A tryptophan in a loop of the L-amino acid N-acyltransferase YncA, from Bacteroidota, offers a binder a broad, flat ring to lie against. The rest of this target site combines leucines, valines and other aromatic residues with a pair of adjacent acids and two loop arginines.

Target sequence: MEKITIRDVRKEDCPRIMELIQELAVYEKAPEAVTVTFEEFEAAGFGENPVWKAFAAVHTDNDQETIVGFALYYVRYSTWKGCRLYLEDLVVTESFRGKRIGHLLFERLFEEVREKKFNGINWQVLEWNEPAIRFYKKLNASFDPEWWNASIDF

The binder is a 68-residue helical minibinder, starting from: QPSDAELNQILRKLAIPALLIDDEEEIKEAGKYAGKLLREQGFSEEQIRAVLRFLGVTPEEYYAYLAQ

The predicted pose of the binder on its target:
Amino acid sequence: MEKITIRDVRKEDCPRIMELIQELAVYEKAPEAVTVTFEEFEAAGFGENPVWKAFAAVHTDNDQETIVGFALYYVRYSTWKGCRLYLEDLVVTESFRGKRIGHLLFERLFEEVREKKFNGINWQVLEWNEPAIRFYKKLNASFDPEWWNASIDF
Amino acid sequence: QPSDAELNQILRKLAIPALLIDDEEEIKEAGKYAGKLLREQGFSEEQIRAVLRFLGVTPEEYYAYLAQ
Repeated sequence: MEKITIRDVRKEDCPRIMELIQELAVYEKAPEAVTVTFEEFEAAGFGENPVWKAFAAVHTDNDQETIVGFALYYVRYSTWKGCRLYLEDLVVTESFRGKRIGHLLFERLFEEVREKKFNGINWQVLEWNEPAIRFYKKLNASFDPEWWNASIDF
Repeated sequence: QPSDAELNQILRKLAIPALLIDDEEEIKEAGKYAGKLLREQGFSEEQIRAVLRFLGVTPEEYYAYLAQ
């Protein structure tokens, strides 16, 4: 009997997590776009100074387990609001889409917010993505368009 | 000319809502709209088709949408 469960990502899962990150259709055409090495990625989650945490969606069929999705976050500190969960990636492999696995992962993120006593959850949405914005408003998400994300690459 | 690296960053931001919206018609509408805006931003037809494939929108559906 097959089932989907959510658990913490472990260090030994990192190769599979990287496979899922690279599954997007255009990554194979622009491998230079992903500049982090596997070793840097693994250490960022499980090294001396970890910065990300993740949850895996695990499909089990006849005792065979396969990670079919994940949600990856880091903590963003706000001097006004405190620690908040910043969602970096939410991924489900193509053959497992349409099975509400994204919802299971998102629900686990809400549980994490409560367990860690974070003040909330943040992510980004493209400003022109009106359908996504309408969907997020149904979840009572709020938007703060006055603040731009500035950056300098080194 | 927008790069594939820029498109990959956009795809990562599109993935979250695509995995959370249950209504297939709403997902397809969002995908067609995203394709139109990517075209206005100068992304190539090949790049746009990669995004549409990720979002489950056929080329036929997309081109019919643009013809409206």

Each mutant is compared with the baseline, the best design up to that point. All structures here are computed, and the outcomes come from assessing their interfaces rather than from measurement.

The first mutant carries L20→Q, at the end of binder helix 1, and predicted binding is weaker. The leucine sits among target L90, F106 and F135, while the glutamine version cannot be placed reliably. A polar amide is probably a poor match for such hydrophobic neighbours.

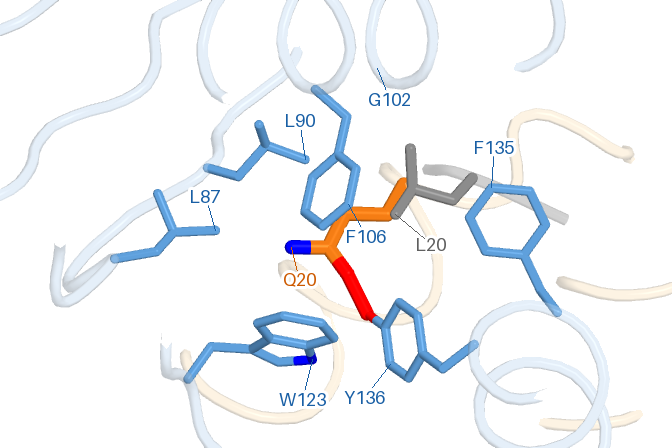
L20→Q, with the old side chain in gray, the new one in orange, and target residues including L90, F106 and F135 in blue. Only one of the repeated predictions is pictured each time, with dashes for its possible hydrogen bonds; a bond that most other predictions lack is treated as absent in the text.

With R12→H in helix 1, the modelled interaction gets weaker. Arginine forms salt bridges with target E88 and D89 and a hydrogen bond to target Y27. The mutant's contacts are uncertain, but histidine, shorter and mostly neutral, is unlikely to satisfy both acids.

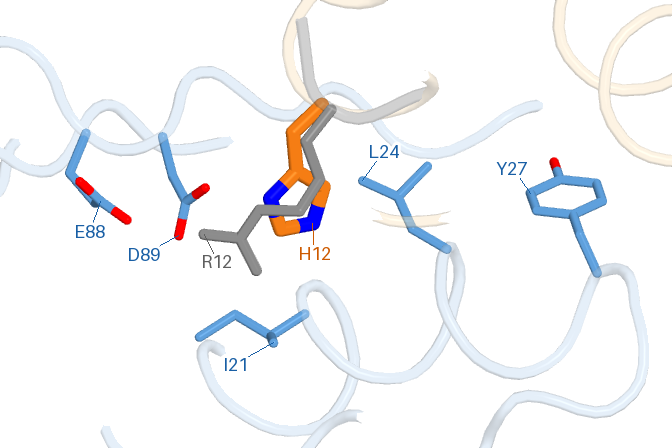
R12→H beside target Y27, E88 and D89.

D22→W, in the loop after binder helix 1, lowers predicted affinity. The aspartate pairs with target R100, and the mutant has no well-defined binding position. Tryptophan removes the charge and adds bulk, and either could be responsible.

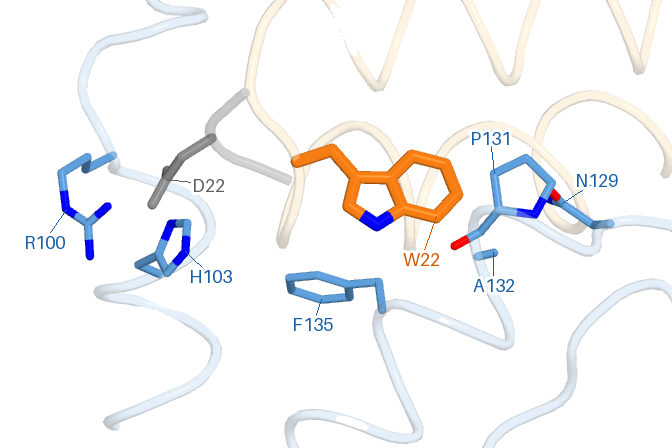
D22→W laid onto the baseline pose, with target R100, H103 and F135.

Back at binder position 20, L20→F weakens predicted binding. Leucine's contacts with target L90, F106 and F135 give way to an uncertain arrangement. Since both glutamine and phenylalanine fall short, this spot seems to select for size and shape as well as hydrophobicity.

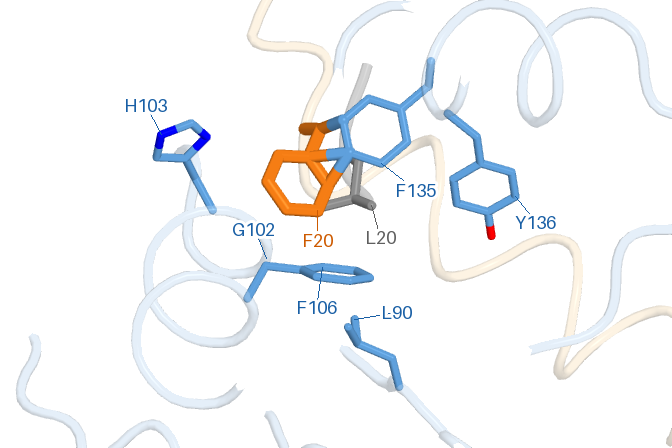
L20→F among target L90, F106, F135 and Y136.

The helix 2 edit A34→V leaves predicted affinity about the same. Both side chains rest against target W128, the loop tryptophan. Elsewhere, binder I16 gains contact with target Y136 and binder D22 with target R100, without evident benefit. The baseline keeps alanine.

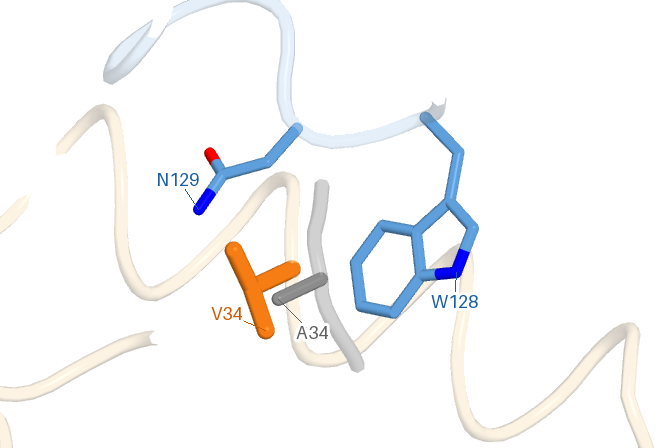
A34→V next to target W128 and N129.

In helix 3, F54→H makes the modelled interaction weaker. Phenylalanine lies against target L24 and R97, and its backbone hydrogen-bonds to that arginine. No dependable structure emerges for the mutant complex, but a smaller, more polar ring may cover these neighbours less well.

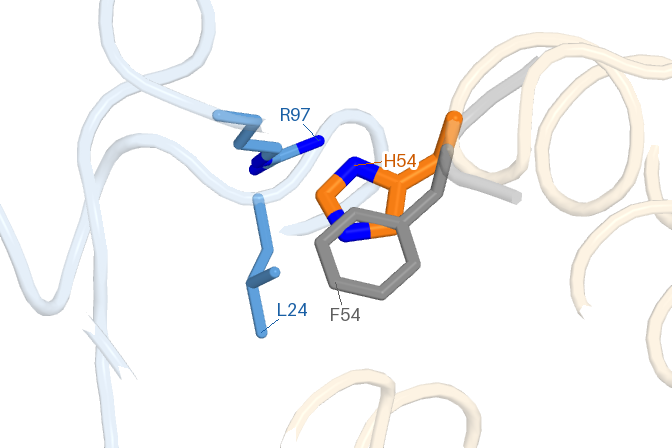
F54→H overlaid on the baseline pose, with target L24 and R97.

Predicted binding is weaker for Y33→Q in helix 2. The tyrosine leans on target E130 and P131, whereas the glutamine's position is unresolved. Aromatic rings often stack well on proline, and losing that flat face is a plausible cause.

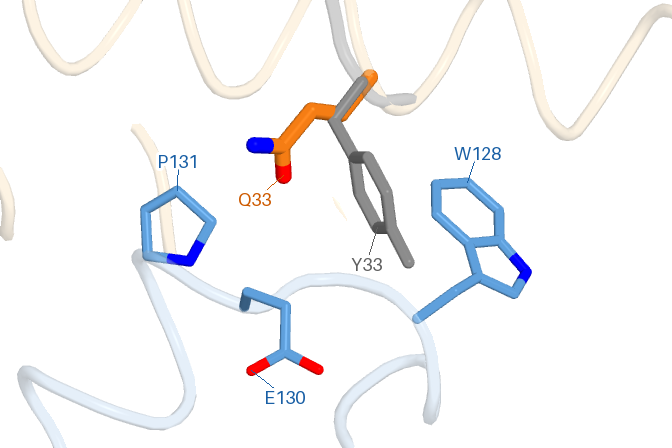
Y33→Q near target W128, E130 and P131.

E29→P, also in helix 2, gives lower predicted affinity. The glutamate has no consistent partner on the target and the mutant's placement is unclear, so contacts do not explain the result. Proline lacks a backbone amide hydrogen and may distort the helix that presents binder A30, Y33 and A34.

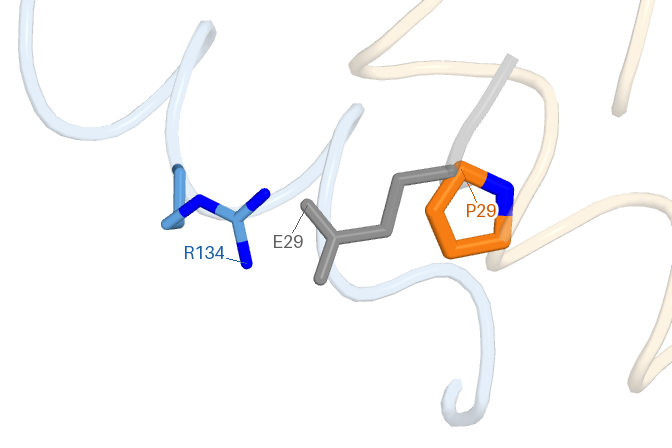
E29→P shown with target R134.

For R53→L in helix 3, the modelled interaction is essentially unchanged. Arginine only grazes target A25, and leucine makes no lasting contact, so little appears to be at stake in this baseline. Arginine stays.

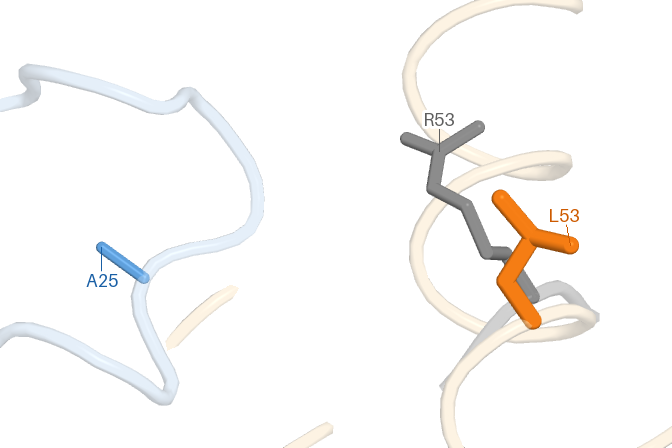
R53→L shown with target A25.

Another mutant at binder position 54, F54→R, has lower predicted affinity. It gives up the ring that meets target L24 and R97, and its own contacts cannot be assigned. Repulsion from R97 may contribute, but the explanation shared with histidine is the loss of a nonpolar aromatic surface.

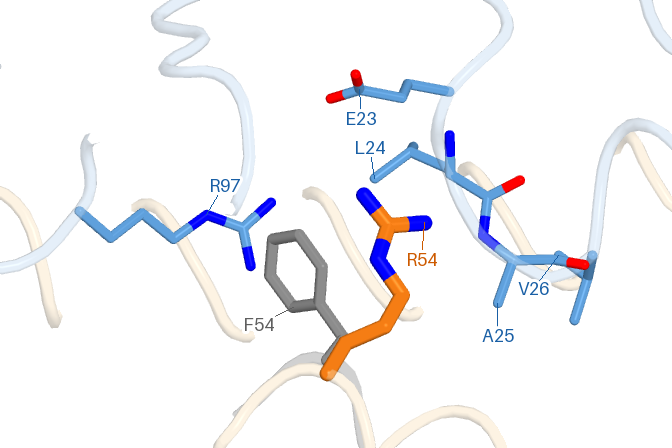
F54→R superimposed on the baseline pose, with target E23, L24 and R97.

L14→Q in helix 1 weakens the modelled interaction. The original side chain touches target L126, leucine against leucine, and the mutant settles into no clear binding mode. Even a hydrophobic contact with a single partner appears worth preserving.

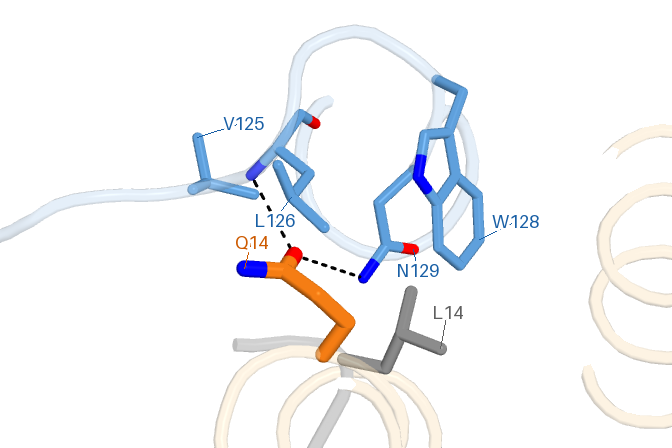
L14→Q beside target V125, L126 and W128.

With L19→Y, near the end of helix 1, predicted binding is weaker. Leucine fits against target L90, V91, V92 and R97. The tyrosine complex is too uncertain to read, though its long, rigid ring may well crowd the target strand.

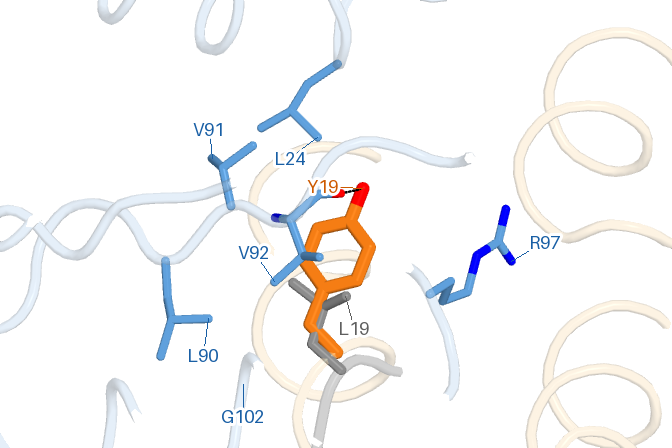
L19→Y among target L90, V91, V92 and R97.

The loop edit D22→Y lowers predicted affinity. As with tryptophan, the salt bridge to target R100 is no longer possible and the binder's position becomes doubtful. Together these mutants suggest that a small acid suits the spot, although they do not separate charge from size.

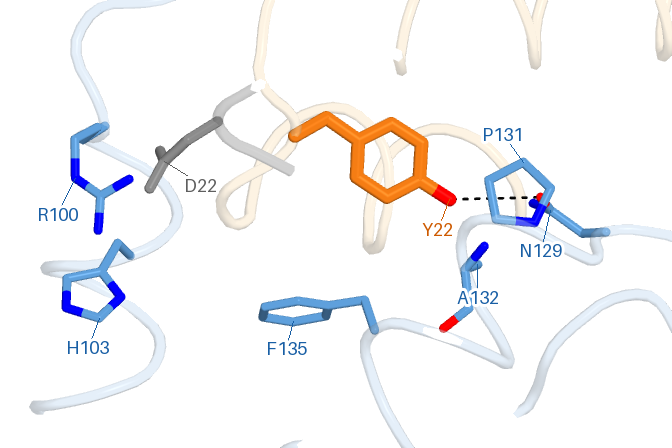
D22→Y near target R100, H103 and F135.

With A30→M in helix 2, predicted binding is much stronger. Alanine touches only target P131, while methionine also reaches target N129. Its long, flexible side chain probably fills space that a methyl group leaves empty. Elsewhere, binder D22 gains a hydrogen bond to target H103 and binder N8 loses contact with target V26, suggesting a small shift in how the binder sits. This mutant becomes the baseline.

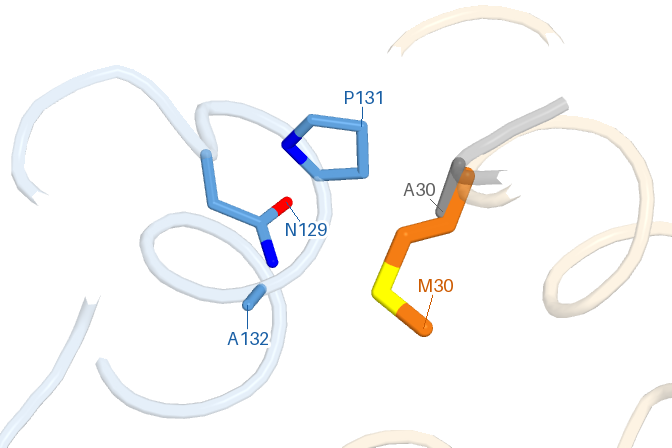
A30→M beside target N129, P131 and A132.

On that baseline, L19→A makes little difference to predicted affinity. Alanine retains the contacts with target L90, V91 and V92, loses target R97, and forms a backbone-to-backbone hydrogen bond with target G102. Binder D22 trades its hydrogen bond to target H103 for contact with target R100, and binder A50 meets target Y27. Set beside tyrosine, this suggests that the position tolerates shrinking better than growing. Leucine is retained.

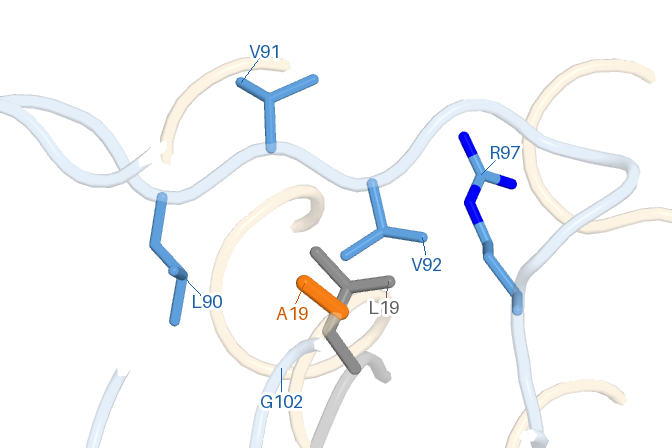
L19→A with target L90, V91, V92, R97 and G102.

L37→Q in helix 2 strengthens the modelled interaction. Both side chains lie on target W128, and binder Y33 now reaches that ring too. Glutamine may suit a partly exposed position, resting its methylene groups on the tryptophan while its amide faces water. The edit joins M30 in the baseline.

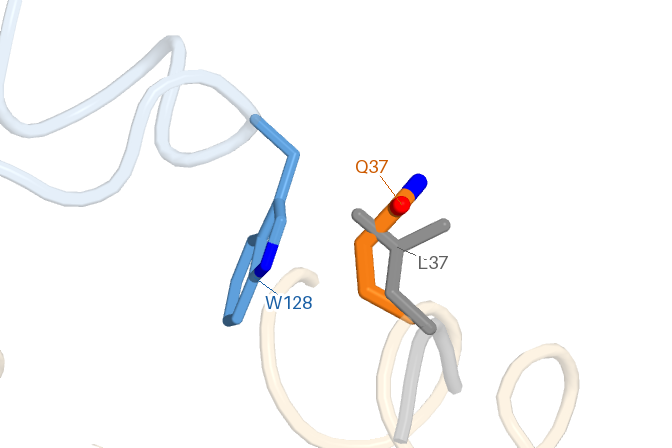
L37→Q against target W128.

Predicted binding holds about level with I16→M in helix 1. In this baseline isoleucine contacts target L90, and methionine extends to target L87 and W123 as well. Binder E26 also gains a salt bridge to target K138. However, binder L7 loses contact with target E28, and binder N8 and L11 lose their links to target L24. The gains and losses may cancel, and the edit is not kept.

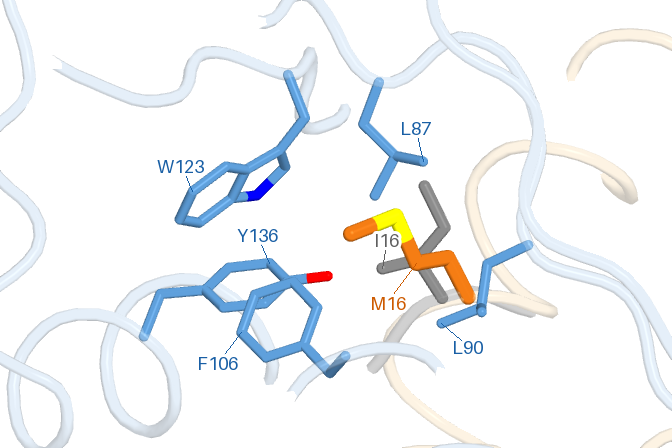
I16→M among target L87, L90 and W123.

D4→E, at the start of helix 1, has no appreciable effect on predicted affinity. Aspartate only brushes target E28, K29 and A30, and the longer glutamate brings its negative charge close to target E28. Water may screen that repulsion at the edge of the interface. The baseline keeps aspartate.

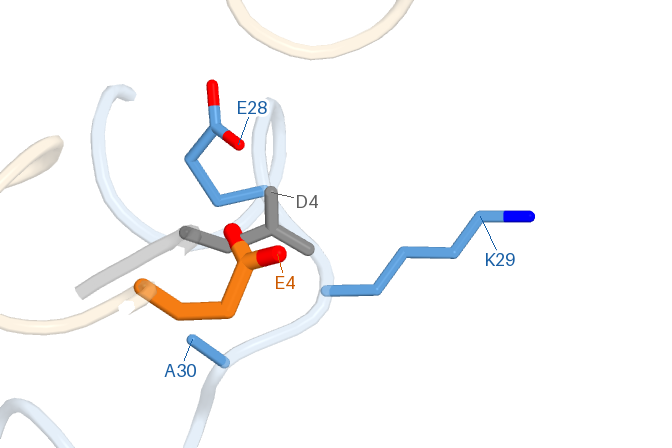
D4→E near target E28, K29 and A30.

For N8→A in helix 1, predicted affinity is higher. Asparagine touches target E28 and hydrogen-bonds to the backbone of target L24; alanine keeps only the E28 contact. Meanwhile binder R12 gains a hydrogen bond to the backbone of target E88. Alanine favors a helix and has no polar side chain to strip of water, which may outweigh the lost bond. The edit is carried forward.

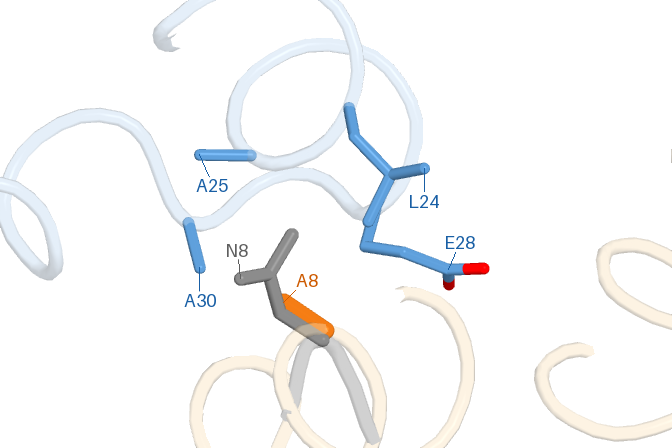
N8→A beside target L24, A25 and E28.

The best design overall is N8→A/A30→M/L37→Q, with predicted binding much stronger than at the start and a confidently modelled interface.

Final sequence: QPSDAELAQILRKLAIPALLIDDEEEIKEMGKYAGKQLREQGFSEEQIRAVLRFLGVTPEEYYAYLAQ

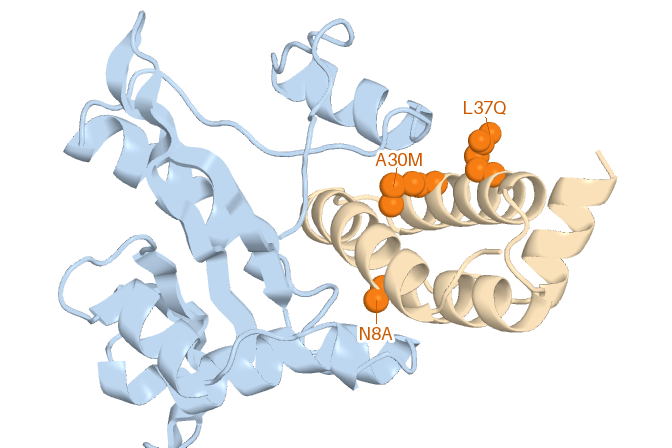
The whole final complex, with the target in pale blue, the binder in pale orange and the side chains that differ from the start as orange spheres.

Against this target, the predictions favor a binder whose first helix combines a long positive side chain with well-fitted aliphatic ones. Binder R12 serves target E88 and D89, binder L14 meets target L126, and binder L20 sits among target L90, F106 and F135. In the following loop, a small acid at position 22 complements target R100, and in helix 3 a phenylalanine at 54 covers target L24, Y27 and R97.

Along helix 2, the predictions favor covering the target from W128 to A132 with methionine at 30, which brings the largest gain, tyrosine at 33 and glutamine at 37. In helix 1, alanine is preferred to asparagine at 8. There is some latitude for glutamate at 4, methionine at 16, alanine at 19, valine at 34 and leucine at 53, each about neutral on the baseline where it is tried. The changes to avoid, as modelled, are glutamine at 14, 20 or 33, histidine at 12, polar or charged replacements at 54, aromatic bulk at 19, 20 or 22, and proline at 29 within helix 2.